Designing a minibinder for a Pseudomonas panipatensis protein

The target is a methylated-DNA-protein-cysteine methyltransferase related protein from Pseudomonas panipatensis.

Target sequence: MCQRPSPSAPSAPDRQSQQMRREAIYLALSQVPQGFVVSYGELAALAGLGRAARLVGRILGQLPEDSRLPWHRVIAAGGRISLPLGSPSGDEQRARLRAEGVRIHNDRVDIRRHGWLSNQLS

Starting binder: SESIEDDLYEVLDSLIFSIELAKRQGLVSSPEAREFVEEFEDEFEELLESTDDKSIRRAFRKAFDDILAEFFSSR

Predicted complex (target, then binder):
């Protein structure tokens, strides 16, 4: 028998490690106050994630529809609202941000006014 | 963001988030899903063209393509 052993496939990604990452993102997200926004990268940094593990979009997309976590306060860098205009969730994000007093112009949030981490430094 | 890699990660995060929401809402095969994927691809290509680092281009192109393949293969 000349079959090679399986490549060093991960003993599948540790489910507890993935759950810890999810919980860290949830905690960080819960801290973003009304009227403020963070980028995906800032959210990952707040959660203590390294660059290789920083993609958080799947965790955000898997939040239940009735979640009270403020996923609408997460936007792309530079203030760009990247959830598609005209989609249910994209329209909801924009409506909830506007209801919180967040200024949106040309589909971008004014980060000088509403960026949470940038305003913490001042 | 401070680097081209940061910008590329932001596009990937935005894409993944949009895709997961579209899947939950039953919009995978809709014209709207195809349209927003094209918008993400256009932004992604522009960012890729702004760097001449071939290893970055190859890695991020693969990541983008893998995300789309996963999305359109799930039903």
């Amino acid at each position: 028998m000349c079959q090679r052993p399986s490549p060093s496939a991960p003993s599948a990604p540790d489910r507890q490690s993935q759950q810890m990452r999810r919980e860290a993102i949830y905690l960080a997200l819960s801290q973003v106050p009304q009227g403020f926004v963070v980028s995906y990268g800032e959210l990952a940094a707040l959660a203590g994630l390294g660059r290789a593990a920083r993609l958080v979009g799947r965790i955000l997309g898997q939040l239940p529809e009735d979640s009270r976590l403020p996923w609408h306060r997460v936007i792309a860098a530079g203030g760009r609202i990247s959830l598609p205009l005209g989609s249910p969730s994209g329209d909801e994000q924009r409506a909830r941000l506007r209801a919180e007093g967040v200024r949106i112009h040309n589909d971008r949030v004014d980060i000088r006014r509403h960026g949470w981490l940038s305003n913490q430094l001042s | 963001s401070e680097s081209i890699e940061d910008d590329l990660y932001e596009v990937l995060d935005s894409l993944i988030f949009s895709i997961e929401l579209a899947k939950r809402q039953g919009l995978v095969s809709s014209p709207e899903a195809r349209e927003f994927v094209e918008e993400f691809e256009d932004e992604f290509e522009e960012l890729l063209e702004s760097t001449d680092d071939k290893s970055i281009r190859r890695a991020f192109r693969k990541a983008f393509d893998d995300i789309l393949a996963e999305f359109f293969s799930s039903r």

All structures here are modelled, so every effect on binding is a prediction rather than a measurement.

Round 1. Problem: Is complex formation favoured or disfavoured by alanine in place of the binder's Asp13 and serine in place of its Asp42? Solution: Favoured, the prediction says, and this becomes the running best. Asp13, in helix 1, hydrogen-bonds to the backbone of the target's Val56 and Gly57. Alanine gives up those bonds, keeps touching target Tyr40 and meets Ala53, while binder Leu12 and Ile16 gain contact with target Arg54. A smaller, uncharged residue may let the helix settle closer. Position 42, in helix 2, has no lasting contact either way, but its contribution cannot be separated.

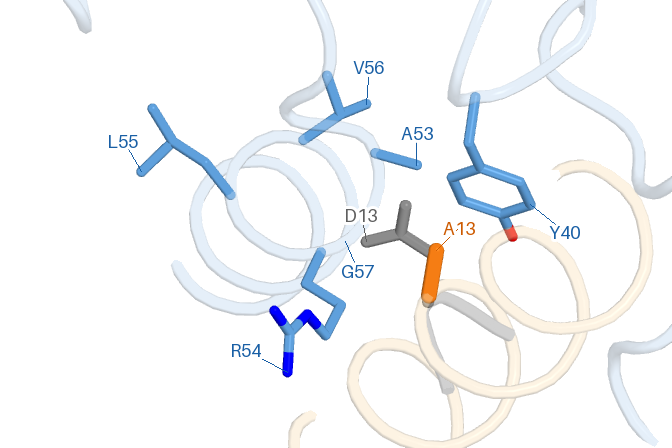
Alanine in place of Asp13 near target Tyr40, Ala53, Val56 and Gly57, with the old side chain gray, the new one orange and target residues blue. Throughout, dashed lines are the polar contacts of just the one model drawn; some don't hold up in repeat predictions, and the text doesn't count them.

Round 2. Problem: With aspartate in place of Glu5 and glutamine in place of Glu10, both in helix 1, does the binder improve on the running best? Solution: No, it is a predicted step backward. Glu10 hydrogen-bonds to the target's Ser39 and the backbone of Tyr40 and Gly41; glutamine retains only the Tyr40 bond. A carboxylate probably suits this cluster of donors better than an amide. Position 5 also loses a faint contact with target Arg51.

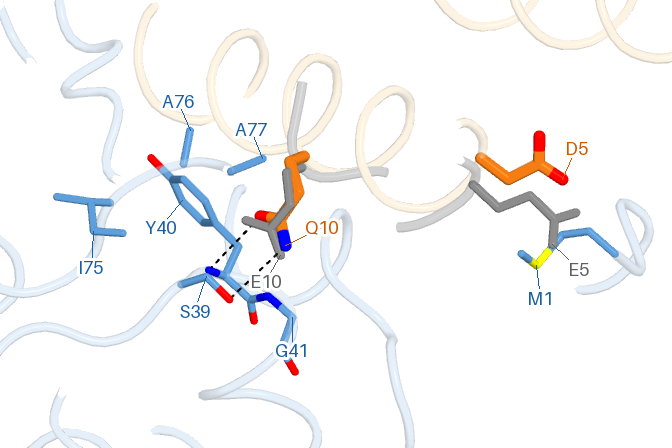
Glutamine in place of Glu10 and aspartate in place of Glu5, with target Ser39, Tyr40, Gly41 and Ala77.

Round 3. Problem: Tryptophan in place of both Leu12 and Glu43 would impair recognition of the target. True? Solution: True, modelled recognition is impaired. In helix 1, Trp12 rests against the target's Arg54 as leucine does. In helix 2, Trp43 reaches target Ala76 and Ser82 but forfeits the salt bridge to Arg80. Added contact may not repay a lost charge pair, though either change could be responsible.

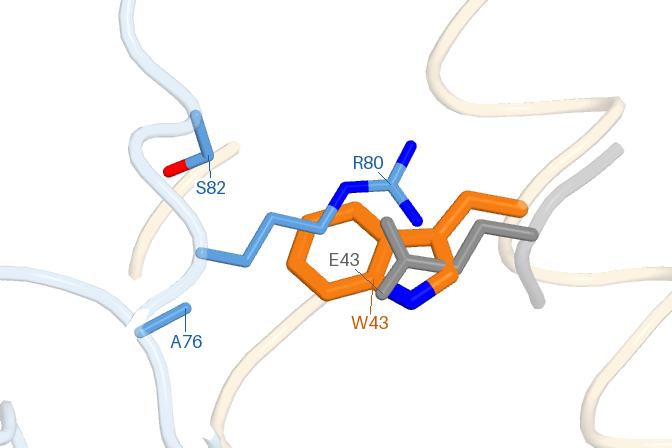
Tryptophan in place of Glu43, with target Ala76, Arg80 and Ser82.

Round 4. Problem: Do valine in place of Ile16 and glutamate in place of Arg24, both in helix 1, favour or disfavour the complex? Solution: They strongly disfavour it in the model. Ile16 lies against the target's Arg54 and Arg58, whereas the shorter valine reaches only Arg58. Arg24 hydrogen-bonds to the backbone of target Leu63, a bond glutamate cannot donate, and Glu24 merely brushes Gly61 and Gln62. Both losses plausibly matter.

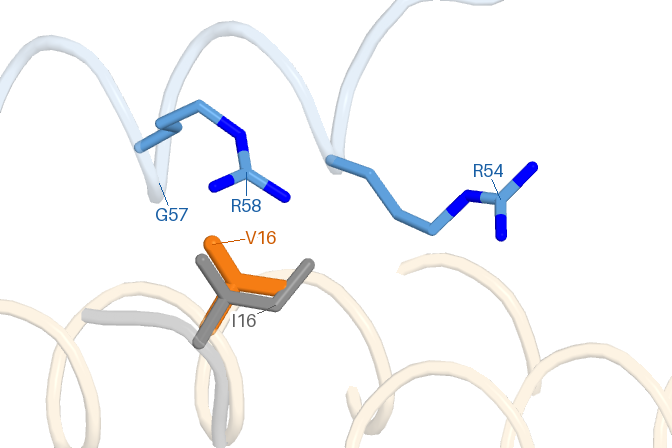
Valine in place of Ile16, with target Arg54, Gly57 and Arg58.

Round 5. Problem: Is the variant with valine in place of Glu10 and lysine in place of Leu12 an improvement? Solution: No, it is computed to be a large step backward. No reliable binding arrangement emerges, so we can only reason from the old contacts. Valine cannot make Glu10's side-chain hydrogen bonds, and lysine would bring positive charge beside the target's Arg54.

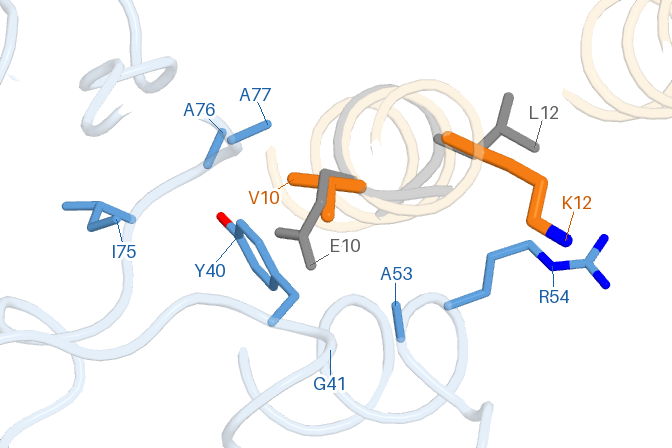
Valine in place of Glu10 and lysine in place of Leu12, overlaid on the earlier pose near target Tyr40, Gly41 and Arg54.

Round 6. Problem: Asparagine in place of Asp7 and leucine in place of Phe17 would impair recognition. True? Solution: True, according to the prediction. Both sit in helix 1, and position 7 only grazes the target's Ala77 either way. Phe17 spreads across target Tyr40, Gly57, Leu60, Gly61, Trp71 and Leu83. Leucine loses Gly61 and Trp71, and binder Ser14 loses touch with Tyr40. Leucine may cover less of this patch while offering nothing in return, although the lost charge at position 7 could also count.

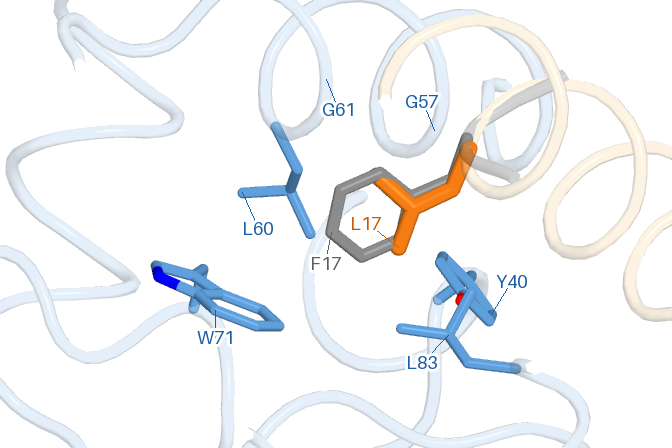
Leucine in place of Phe17, with target Tyr40, Leu60, Gly61, Trp71 and Leu83.

Round 7. Problem: Is complex formation favoured or disfavoured by valine in place of Leu12 alone? Solution: Disfavoured, as modelled. Valine still meets the target's Arg54, and binder Ile16 even gains contact with Gly57, so the contacts do not explain the result. One possibility is that valine, branched close to the backbone, supports a helix less well.

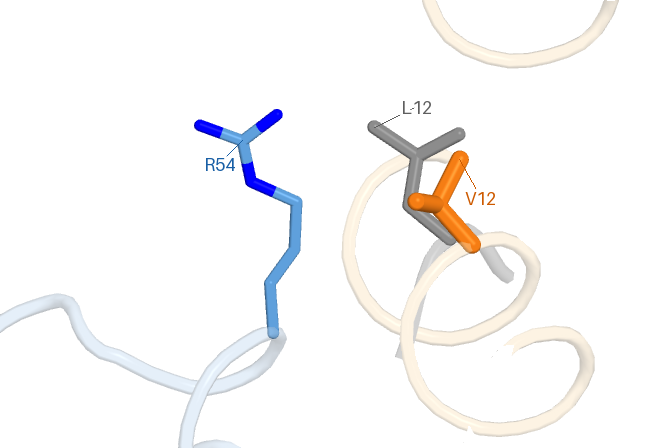
Valine in place of Leu12, with target Arg54.

Round 8. Problem: Do proline in place of Glu10 and tryptophan in place of Phe40 improve on the running best? Solution: No, predicted binding falls far behind, and the model cannot place the binder with confidence. Proline removes the carboxylate and is likely to distort helix 1. Phe40, in helix 2, lies against the target's Ser82, where a larger ring might also fit poorly.

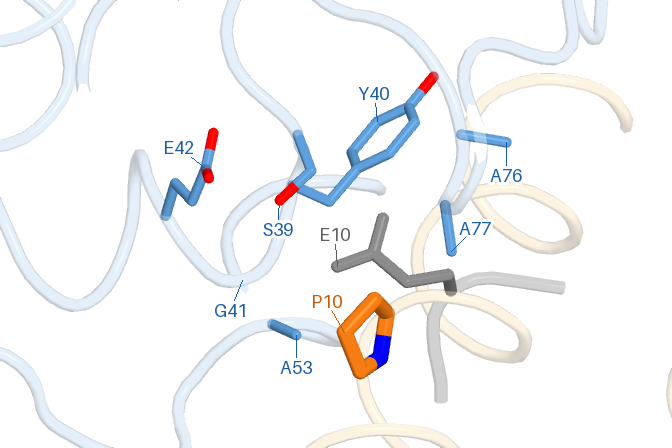
Proline in place of Glu10, with target Ser39, Tyr40, Gly41 and Ala77.

Round 9. Problem: Phenylalanine in place of Ala13 would impair recognition. True? Solution: True, it is predicted to suffer severely, with no dependable bound structure. Ala13 sits against the target's Tyr40 and Ala53, and this lone change suggests there is too little room there for a ring.

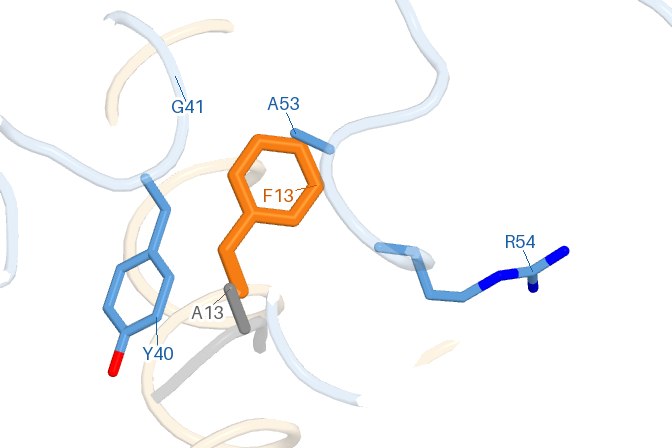
Phenylalanine in place of Ala13, with target Tyr40, Gly41, Ala53 and Arg54.

Round 10. Problem: Does glutamate in place of Leu27, in the loop after helix 1, favour or disfavour the complex? Solution: It favours the modelled complex and joins the running best. Neither residue stays in contact with the target, though binder Glu20 gains a hydrogen bond to target Gln62. The benefit is presumably indirect, perhaps from a more water-friendly loop or from extra negative charge near an arginine-rich surface.

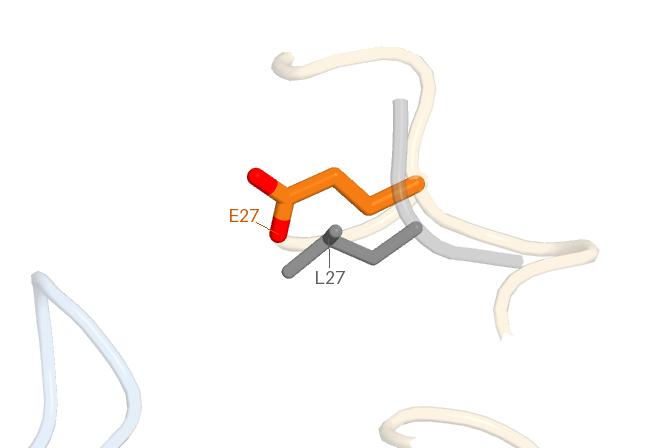
Glutamate in place of Leu27, with no target residue near enough to draw.

Round 11. Problem: Is the variant with glutamine in place of Phe17 and leucine in place of Val28 an improvement? Solution: Yes, a predicted improvement, and both changes are carried forward. Like leucine in round 6, glutamine loses the target's Gly61 and Trp71 while keeping Gly57, Leu60 and Leu83. Unlike leucine, it hydrogen-bonds to target Tyr40, which may more than compensate. Binder Ser14 also gains a bond to the backbone of target Ser82. Loop position 28 has no persistent contact, but could contribute indirectly.

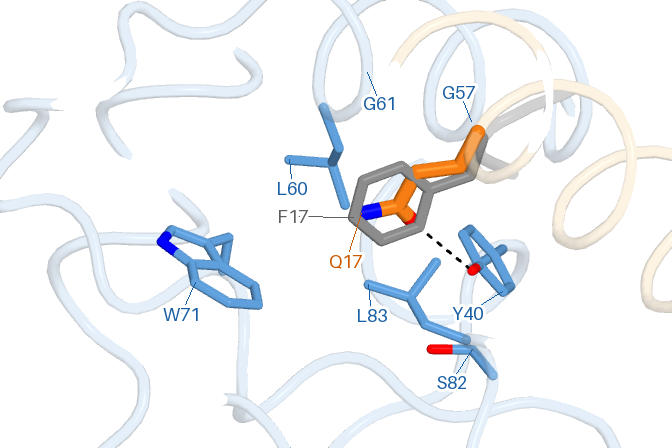
Glutamine in place of Phe17, with target Tyr40, Gly57, Leu60, Ser82 and Leu83.

Round 12. Problem: Glutamate in place of Ala13 and alanine in place of Glu43 would impair recognition. True? Solution: True, the computed loss is large, and no trustworthy complex is found. Glu43 only skims the target's Arg80 in the running best, so position 13 is the likelier cause. Glutamate, longer than the original aspartate, would push bulk and charge into the apparently tight space by target Tyr40 and Ala53.

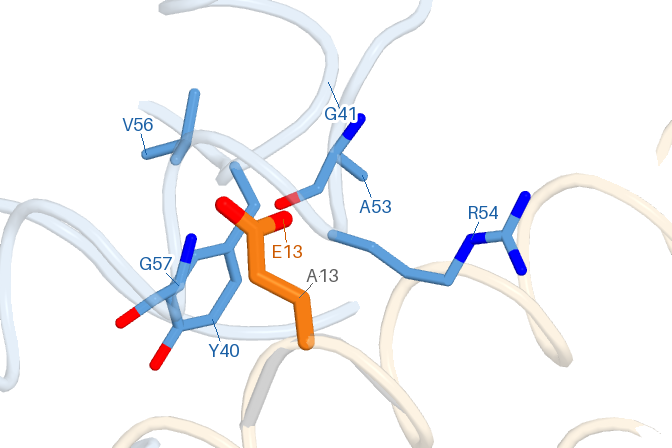
Glutamate in place of Ala13, overlaid on the earlier pose near target Tyr40, Ala53 and Val56.

Round 13. Problem: Is complex formation favoured or disfavoured by phenylalanine in place of Gln17 and aspartate in place of Glu43? Solution: Disfavoured, by prediction. Asp43 forms a salt bridge with the target's Arg80, and the ring regains Gly61 and Trp71. However, the hydrogen bond to target Tyr40 disappears, as do binder Ser14's bond to Ser82 and binder Ser18's contact with Pro84. This fits a preference for glutamine at position 17 without isolating it.

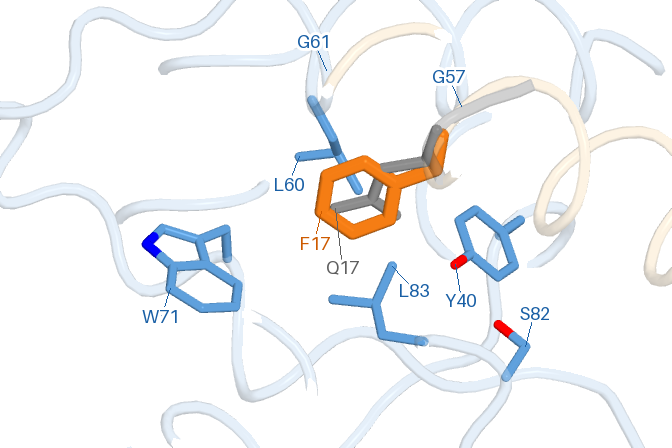
Phenylalanine in place of Gln17, with target Tyr40, Gly61, Trp71 and Ser82.

Round 14. Problem: Do glutamate in place of Tyr9 and arginine in place of Gln25, both in helix 1, improve on the running best? Solution: Yes, binding is expected to improve, and both are kept. Tyr9 leans on the target's Arg54, whereas glutamate forms a salt bridge with it. Gln25 hardly reaches target Pro88 and Ser89, while the longer arginine settles against Pro88. Either gain may help, and binder Ser14 loses its bond to target Ser82 without cancelling the benefit.

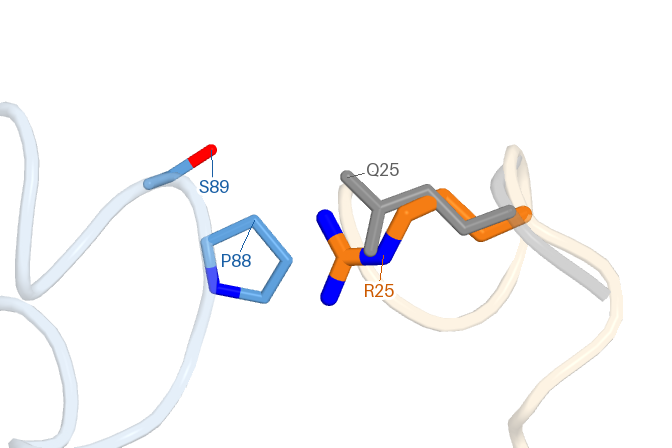
Arginine in place of Gln25, with target Pro88 and Ser89.

Round 15. Problem: Threonine in place of Asp6 and arginine in place of Glu10 would impair recognition. True? Solution: True, predicted recognition weakens. Early in helix 1, threonine drops Asp6's salt bridge to the target's Arg51. Arg10 touches target Ala76 but makes none of glutamate's hydrogen bonds. Losing these acidic anchors probably outweighs binder Ser14's restored bond to target Ser82.

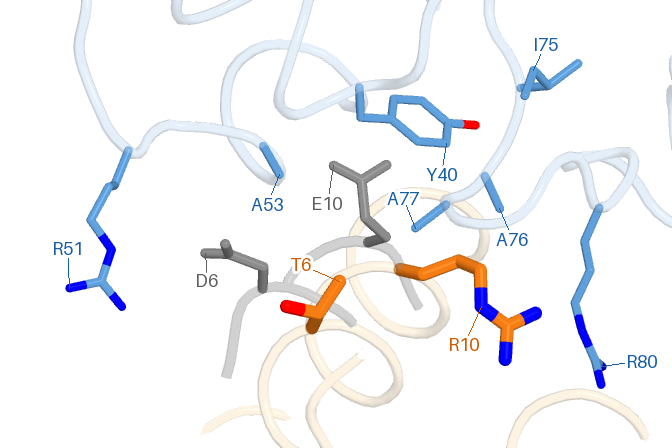
Arginine in place of Glu10 and threonine in place of Asp6, with target Tyr40, Arg51, Ala76 and Ala77.

Round 16. Problem: Does tyrosine in place of Leu12 favour or disfavour the complex? Solution: The model disfavours it, and the running best stands. Tyrosine contacts the target's Arg54 just as leucine does, leaving the difference unexplained. With both smaller and larger replacements faring worse, leucine may simply have the most suitable shape.

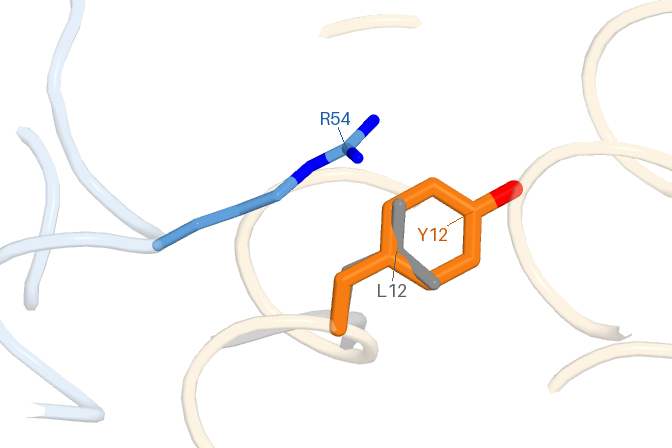
Tyrosine in place of Leu12, with target Arg54.

The overall best design comes from round 14 and is predicted to bind far better than the start, with a confidently modelled interface. It carries Glu9, Ala13, Gln17, Arg25, Glu27, Leu28 and Ser42.

Final binder: SESIEDDLEEVLASLIQSIELAKRRGELSSPEAREFVEEFESEFEELLESTDDKSIRRAFRKAFDDILAEFFSSR

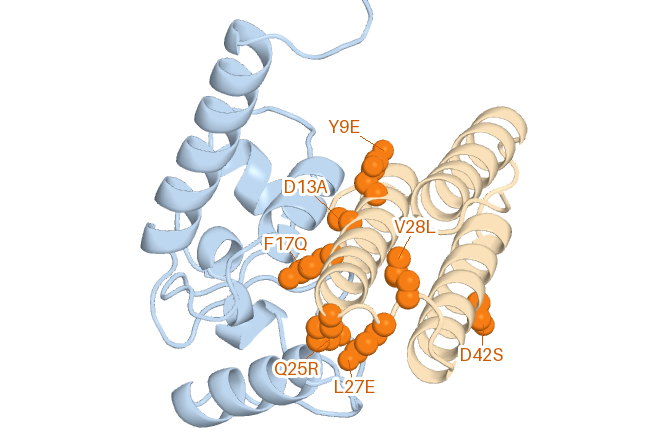
The whole final complex, with the target pale blue, the binder pale orange and side chains that differ from the start shown as orange spheres.

What does this target want? The predictions favour a binder whose first helix carries most of the interface, with acidic side chains facing the target's arginines. Binder Asp6 pairs with Arg51, Glu9 with Arg54 and Glu20 with Arg58, supported from the other helices by Glu43 at Arg80 and Glu70 at Arg58.

Along that first helix, they favour glutamate at position 10 to bond with target Ser39, Tyr40 and Gly41, a small residue at 13, and glutamine at 17 to bond with Tyr40. Leu12 and Ile16 supply nonpolar contact with target Arg54, while Arg24 reaches the Leu63 backbone and Arg25 meets Pro88. Glutamate also helps at loop position 27, away from the contacts. Many of these preferences rest on paired changes and remain tentative.

The predictions argue against bulk at position 13, against replacing Glu10 or Leu12, and against shortening Ile16 together with reversing the charge of Arg24.